# Shaping a nanobody against a Streptomyces HxlR-type protein

The target is an HTH hxlR-type domain-containing protein from Streptomyces: MQRMADRPIAKVLDTLSRRWSIPVIYAVAEGRCRFNDLHRHLEGINHKVLIETVYRLQRDGYLDGPLTAPGGRGRTEAPPYALTGLGWQLWGLIEDIDKWSKEREQYLVRAPAEFDRLAR

The starting binder is this nanobody: EVQLVESGGGLVQTGDSLRLSCAASGSDISNKDVAWFRQAPGKQRELVARVSSRGRLRYADFAKVRFTISRDTAKQTVYLQMSSLRPEDTAVYYCAVAYGVPLYWGQGTQVTVSS

In silico complex, binder last:
Amino acid sequence: MQRMADRPIAKVLDTLSRRWSIPVIYAVAEGRCRFNDLHRHLEGINHKVLIETVYRLQRDGYLDGPLTAPGGRGRTEAPPYALTGLGWQLWGLIEDIDKWSKEREQYLVRAPAEFDRLAR
Amino acid sequence: EVQLVESGGGLVQTGDSLRLSCAASGSDISNKDVAWFRQAPGKQRELVARVSSRGRLRYADFAKVRFTISRDTAKQTVYLQMSSLRPEDTAVYYCAVAYGVPLYWGQGTQVTVSS
């Protein structure tokens, strides 16, 4: 019976492990809602990777917004990028993990170094 | 069904303080993510402040020093205490609650800060 690999935690961890998912979530959560704003803010991301990242976050239910590159003006355009309720909750979990790891930084850094030193 | 009603907005002068309230009904918000957003004319809606279901606070840079979000679970109410108000704080302020997948919004309350 294969349960661990099929569990929802694996899907969430897959999202969090992608290079730009967390930076995009933070940027949108803080108010950056247009594709060009995101691209400018996220130094080093190329246009294609940002398209793929926002598309995947939308597909996974964390982000709402246009499915193509942002553009257009006026009230008839689709809403800008925004976190869904699920995206908001994921953002909260990310912040909890960040706090947890920061408070334990010395142990997280020293433990593998000490293990490597002793295991020879 | 969750309903949110904002109140406490109005016309104030630069430097004044104002407390916004968001009364929730139809759901217990004590373990939910709740937030305040604002939208100025011609601008996109932006986060002001958030308190997570676990109590973690997040503030936009413009709000870090001057605004405080809090929650009163007995009254099922979320507050935004604003101090040292500036004309650029003029906006409609909305509260939001994350309940599962959908994000629920109130109707908004207008804050206008005159110079």

The site centers on a target helix carrying the aromatic W88 and W91, the small G85 and G92, the polar Q89 and the charged E95, D96 and K99. Target A29, E30, G61 and T84 lie nearby. Numbering is sequential along each chain, with no antibody scheme.

None of these nanobodies has been made or assayed, so every structure and binding effect is a prediction. Each mutant is built from and compared with the working design, the best one so far.

## R to G at position 54, V to S at 101, L to W at 103

What comes of removing a CDR2 charge while putting a polar residue and a large ring into CDR3? Predicted binding is weaker. Neither the start nor this mutant has a reliable placement on the target, so contacts cannot say why.

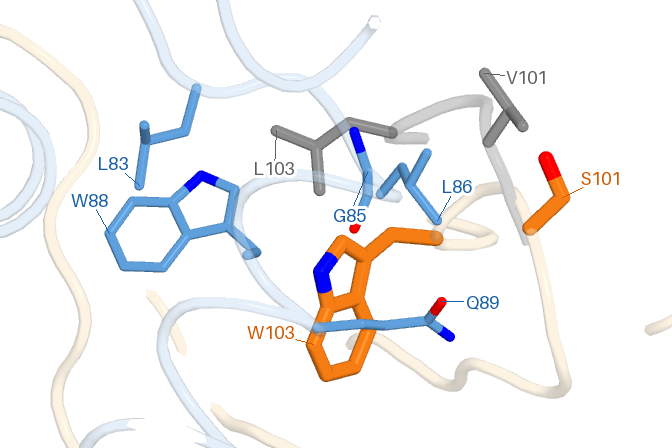
V to S at 101 and L to W at 103 near target G85 and W88, with old side chains gray, new ones orange and target residues blue. Each close-up shows one of several predicted models, with close polar atoms joined by dashes; the text counts only contacts that most of the models share.

## D to G at position 33, R to H at 56, G to D at 100

Does rearranging charge across all three CDR loops help? No, predicted binding is reduced. There is still no trustworthy interface to interpret, and the start remains the working design.

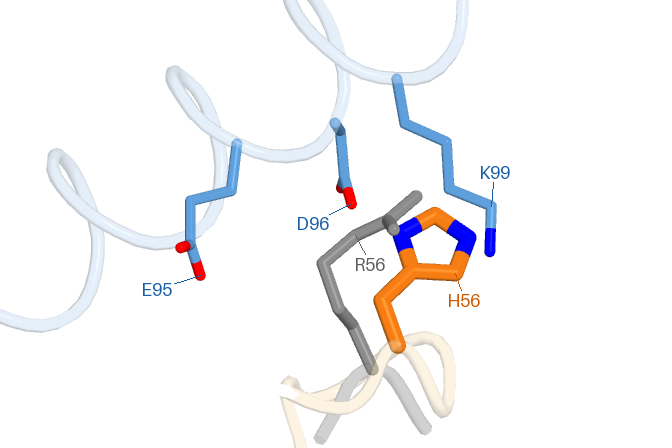
R to H at 56, with target E95, D96 and K99.

## R to F at position 50, G to D at 100

How does an aromatic ring in CDR2 fare alongside an acid in CDR3? The pair gives weaker predicted binding and is dropped. The placement stays uncertain, and the loss cannot be assigned to either mutation.

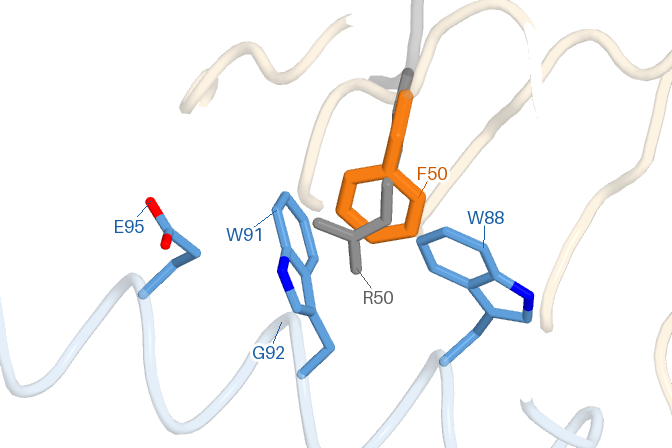
R to F at 50, with target W88, W91, G92 and E95.

## K to Q at position 32, A to L at 35, Y to H at 99

What if CDR1 loses a charge and gains a leucine, while CDR3 takes a smaller ring? Predicted binding is far stronger, and this mutant becomes the working design.

The nanobody now has a credible position on the target. Its L35 rests against target W88, while its Q32 and H99 make no consistent contact. Leucine reaches farther than alanine and offers a nonpolar surface suited to tryptophan, so it is the likeliest contributor, although the mutations are not tested separately.

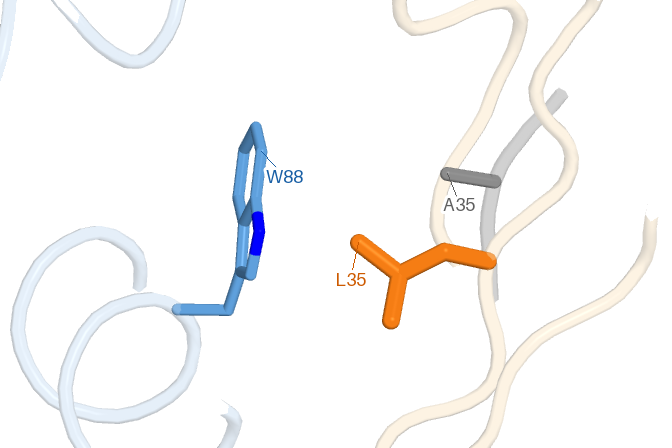
A to L at 35, with target W88.

## R to Q at position 50, G to L at 100

Is a neutral amide in CDR2 useful when paired with more bulk in CDR3? Predicted binding is greatly reduced, and both mutations are discarded.

In the working design, R50 lies against target W91, and the G100 backbone hydrogen-bonds to that of target L86. The mutant cannot be placed reliably. Glutamine may cover the ring less well, or leucine may restrict a loop shape that glycine allows.

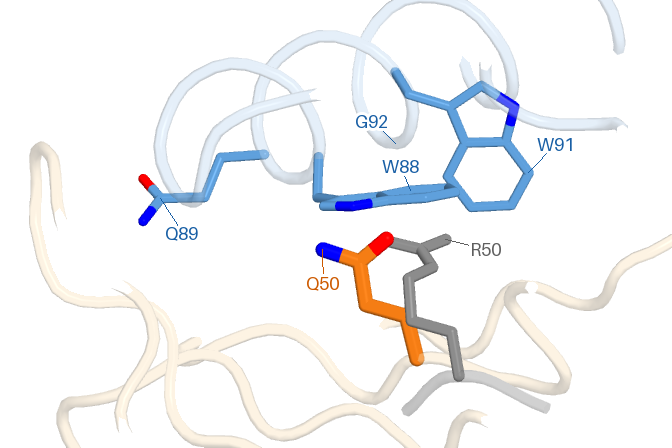
R to Q at 50, with target W88, Q89, W91 and G92.

## R to I at position 50, R to L at 58, L to I at 103

What happens when two CDR2 arginines turn nonpolar and a CDR3 leucine changes its branching? The result is much weaker predicted binding, so the working design stands.

Binder R50 and R58 both meet target W91 in that design, R58 forms a salt bridge with target E95, and L103 touches target G85 and W88. The mutant has no dependable placement. Its aliphatic side chains cannot supply the salt bridge and may fit the tryptophans poorly.

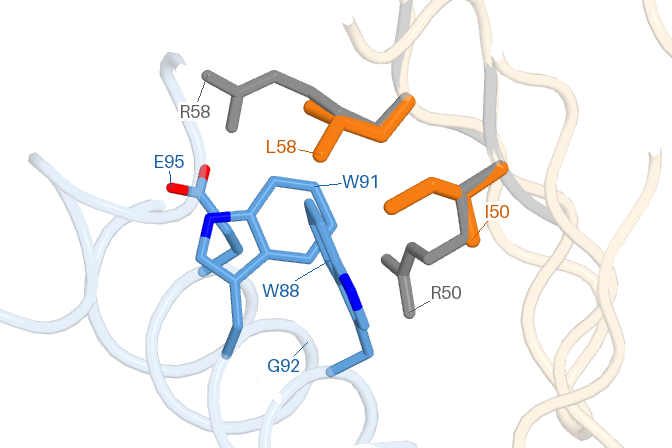
R to L at 58 and R to I at 50, overlaid on the earlier pose near target W91 and E95.

## L to A at position 35, A to P at 98, G to D at 100

Suppose CDR1 gets its alanine back while CDR3 gains a proline and an acid: what follows? Predicted binding is sharply reduced, and nothing is kept.

The working design sets L35 against target W88, A98 against target G85 and Q89, and the G100 backbone against target L86. The mutant's position is uncertain. Shortening L35 plausibly costs its tryptophan contact, but either CDR3 mutation could also matter.

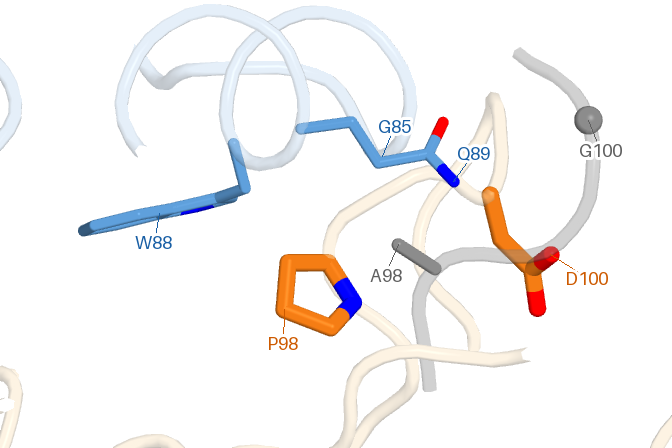
A to P at 98 and G to D at 100, overlaid on the earlier pose near target G85, W88 and Q89.

## R to F at position 50, A to P at 98

How do the CDR2 phenylalanine and CDR3 proline behave together? Predicted binding is improved, and both enter the working design.

Binder F50 takes over the contact with target W91, and P98 keeps those with target G85 and Q89. Elsewhere, binder D33 gains a hydrogen bond to target Q89 and binder V101 reaches target G61, while binder G100 loses its backbone bond to target L86. Ring-to-ring contact and a stiffer loop may both help. Each mutation appears earlier in a losing mutant that also carries D100, a reminder that a combination says little about its individual members.

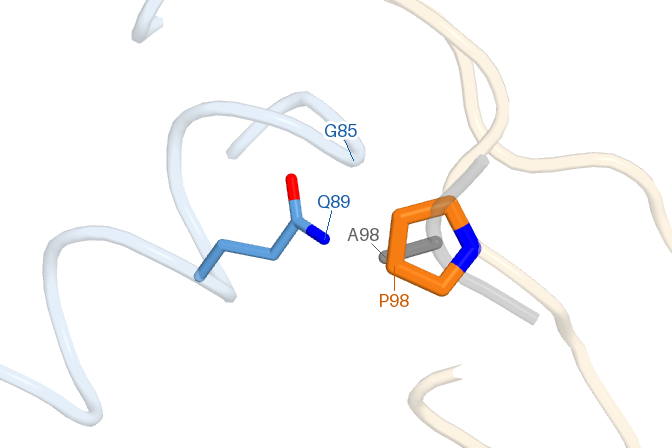
A to P at 98, with target G85 and Q89.

## R to H at position 58, L to S at 103

Do shorter side chains in CDR2 and CDR3 suit the site? Here they leave predicted binding far weaker and are set aside.

Binder R58 in the working design leans on target W91 and E95 and now pairs with target D96, while binder L103 covers target G85 and W88. No reliable arrangement emerges for the mutant. Histidine is mostly uncharged and serine has little nonpolar surface, so both patches probably suffer.

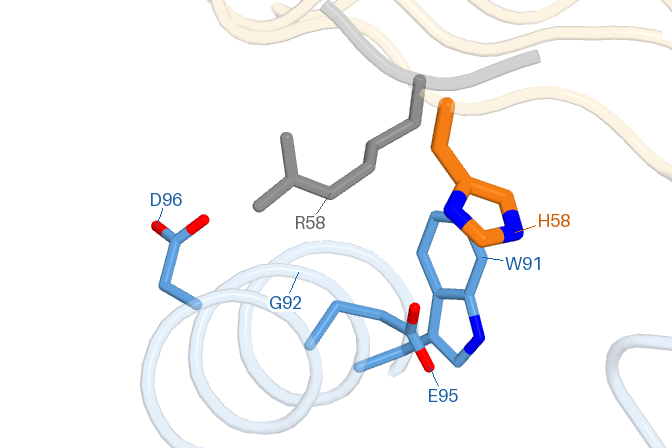
R to H at 58, with target W91, E95 and D96.

## N to T at position 31, L to A at 35, V to E at 101

What is the effect of threonine and alanine in CDR1 plus an acid in CDR3? Predicted binding is much reduced, and the working design stays.

Binder N31 has no regular partner, but L35 meets target W88. Binder V101 nestles against target G61 and T84, with backbone hydrogen bonds to target G85 and L86. The mutant lacks a clear placement, perhaps because it both trims the leucine and puts a charge into a close-fitting spot.

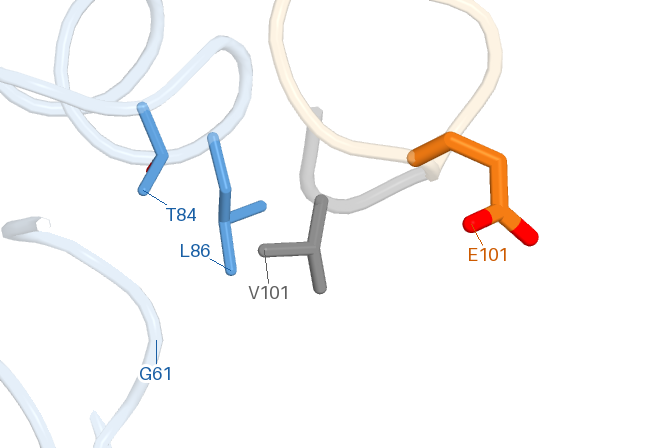
V to E at 101, overlaid on the earlier pose near target G61, T84 and L86.

## L to I at position 35, G to Y at 100, L to N at 103

Can isoleucine in CDR1 work with tyrosine and asparagine in CDR3? This mutant shows far weaker predicted binding and is not retained.

Both binder leucines touch target W88 in the working design, whereas G100 only grazes target L86 and Q89. With the mutant's placement unresolved, one reasonable inference is that altered branching and a polar amide spoil the fit around that tryptophan. Tyrosine may also crowd the loop.

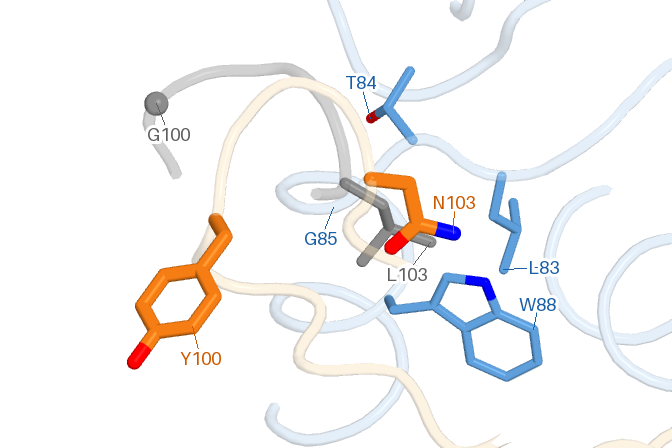
L to N at 103 and G to Y at 100, with target T84, G85 and W88.

## F to W at position 50, P to D at 102, L to F at 103

Will bulkier aromatics in CDR2 and CDR3, with an acid replacing proline, pay off? No, predicted binding is greatly reduced, and the mutations are dropped.

Binder W50 adds target G92 to its W91 contact, F103 adds target T84 to G85 and W88, and D102, like the proline, just brushes target G85. Binder R56 reaches target K99, and G100 regains its backbone bond to target L86.

However, binder D33 loses its hydrogen bond to target Q89, R58 its salt bridge to target D96, and V101 its backbone bond to target L86. The added contact seems to come at the expense of more valuable polar links.

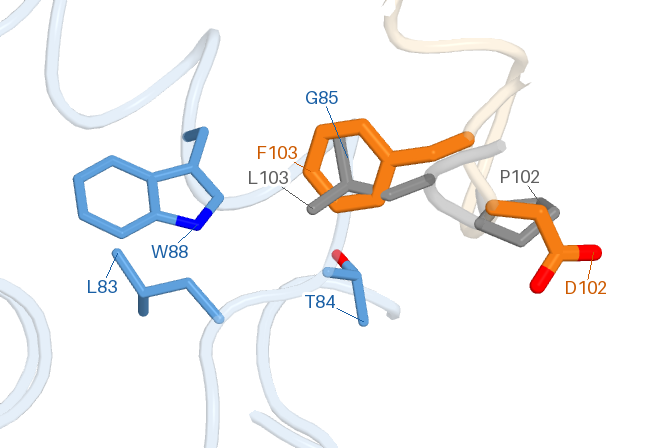
L to F at 103 and P to D at 102, with target T84, G85 and W88.

## L to V at position 35, R to I at 58, L to W at 103

What about a different hydrophobic residue in each CDR? Predicted binding is far weaker, leaving the working design in place.

The mutant has no convincing position. Valine shortens the binder's reach toward target W88, isoleucine cannot pair with target D96 as arginine does, and tryptophan may be too large beside target G85 and W88. Any of these could contribute.

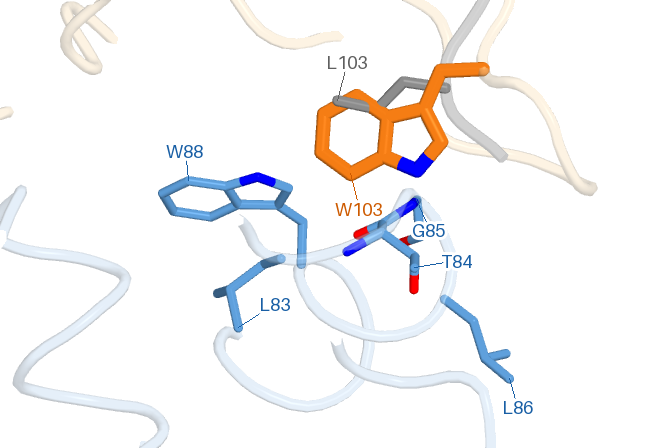
L to W at 103, overlaid on the earlier pose near target T84, G85 and W88.

## N to I at position 31, S to T at 52, R to K at 58

Does a CDR1 isoleucine with two conservative CDR2 swaps make a difference? Yes, predicted binding is stronger, and this is the new working design.

Binder R58 lies by target W91, E95 and D96, but K58 instead runs along target A29, W88 and W91 and forms a salt bridge with target E30. Binder R54 takes up the pairing with target D96, R56 meets target E95, and F50 adds target W88, while framework Q44 leaves target C33. Binder T52 now skims target W91 and G92, and position 31 still lacks a steady partner. The new charge pairing is a plausible cause, though lysine is not tested alone.

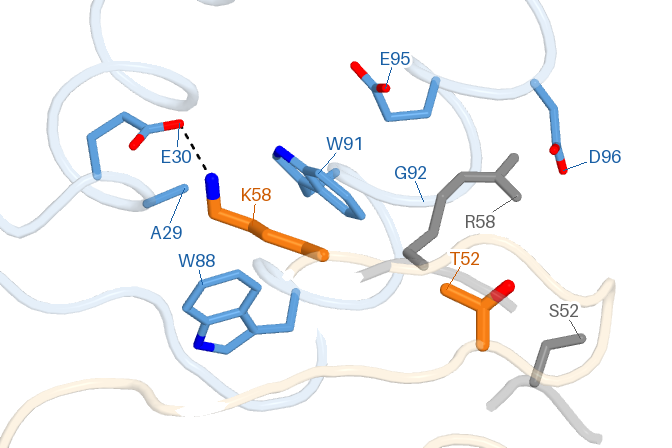
R to K at 58 and S to T at 52, with target E30, W88, W91 and D96.

## L to N at position 35, F to Y at 50

How does the site respond to added polar groups in CDR1 and CDR2? Predicted binding is much weaker, and neither is adopted.

Binder Y50 keeps both tryptophan contacts and adds a hydrogen bond to the backbone of target W88. Binder N35, unlike leucine, hardly reaches that residue. Losing nonpolar cover there probably outweighs the new bond.

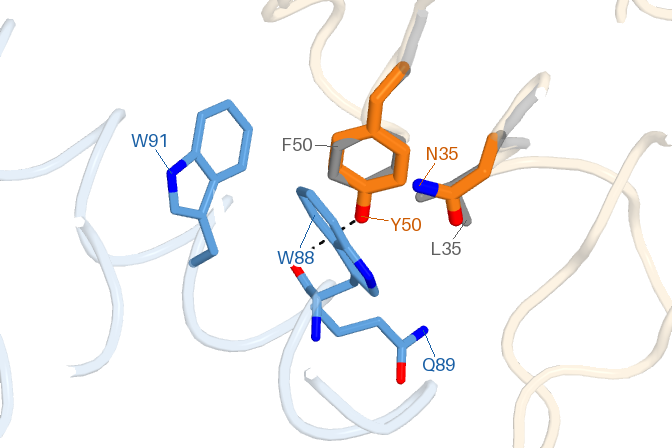
F to Y at 50 and L to N at 35, with target W88, Q89 and W91.

## F to Y at position 50, R to Y at 54

And what do two tyrosines in CDR2 do? Predicted binding is essentially unchanged, so the working design is kept.

Binder Y50 touches target W91 but no longer W88. Binder Y54 replaces the salt bridge to target D96 with a hydrogen bond and meets target L93. Framework L47 gains target W91, and binder K58 trades target A29 for contact and a hydrogen bond with the G92 backbone, while binder R56 leaves target E95 and K99. Gains and losses appear to balance. Since Y50 is tolerated here, N35 looks the likelier problem in the previous mutant.

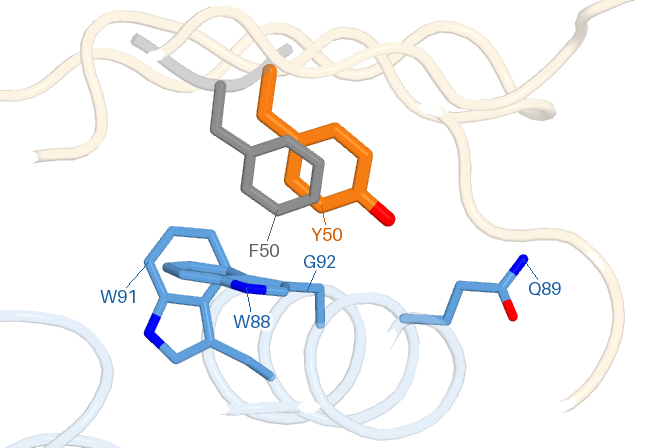
F to Y at 50, with target W88, Q89, W91 and G92.

## F to R at position 50, V to E at 101

What results from restoring the CDR2 arginine and placing glutamate in CDR3? Predicted binding is sharply reduced, and the mutant is rejected.

Its placement is unreliable. Arginine gives up the aromatic ring that meets target W88 and W91, and glutamate replaces the valine beside target G61 and T84. An earlier working design accommodates R50, and both E101 mutants fare badly, which casts suspicion on the acid without isolating it.

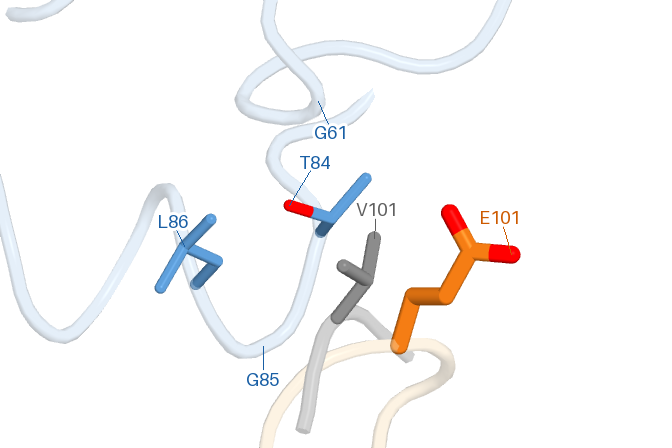
V to E at 101, with target G61, T84, G85 and L86.

## What this target wants from a binder

The best design overall carries Q32, L35 and H99, then F50 and P98, then I31, T52 and K58. Its modelled interface is confident, and its predicted binding is far stronger than that of the start.

Its sequence is: EVQLVESGGGLVQTGDSLRLSCAASGSDISIQDVLWFRQAPGKQRELVAFVTSRGRLKYADFAKVRFTISRDTAKQTVYLQMSSLRPEDTAVYYCAVPHGVPLYWGQGTQVTVSS

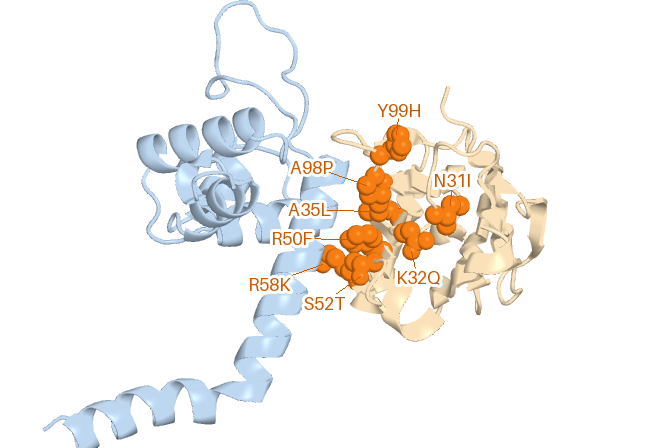
The final complex, with the target pale blue, the binder pale orange and side chains that differ from the start as orange spheres.

The predictions favor well-fitted nonpolar cover for target W88 and W91: leucines at binder positions 35, 47 and 103, and phenylalanine at 50, where tyrosine can be tolerated. In CDR3 they favor a compact P98 against target G85 and Q89, and an uncharged V101 whose backbone bonds to target G85 and L86.

Polar links surround this core. Binder D33 hydrogen-bonds to target Q89, K58 pairs with target E30, and R54 and R56 pair with target D96, although R56 also sits near the like charge of target K99. A hydrogen-bonding tyrosine can serve at 54.

The predictions disfavor mutants that shrink or polarize binder L35, replace L103 or G100, remove the positive charge at 58, or put an acid at 101. These warnings all come from combined mutations, so each is an inference. Extra bulk also appears a poor trade when it displaces hydrogen bonds and salt bridges.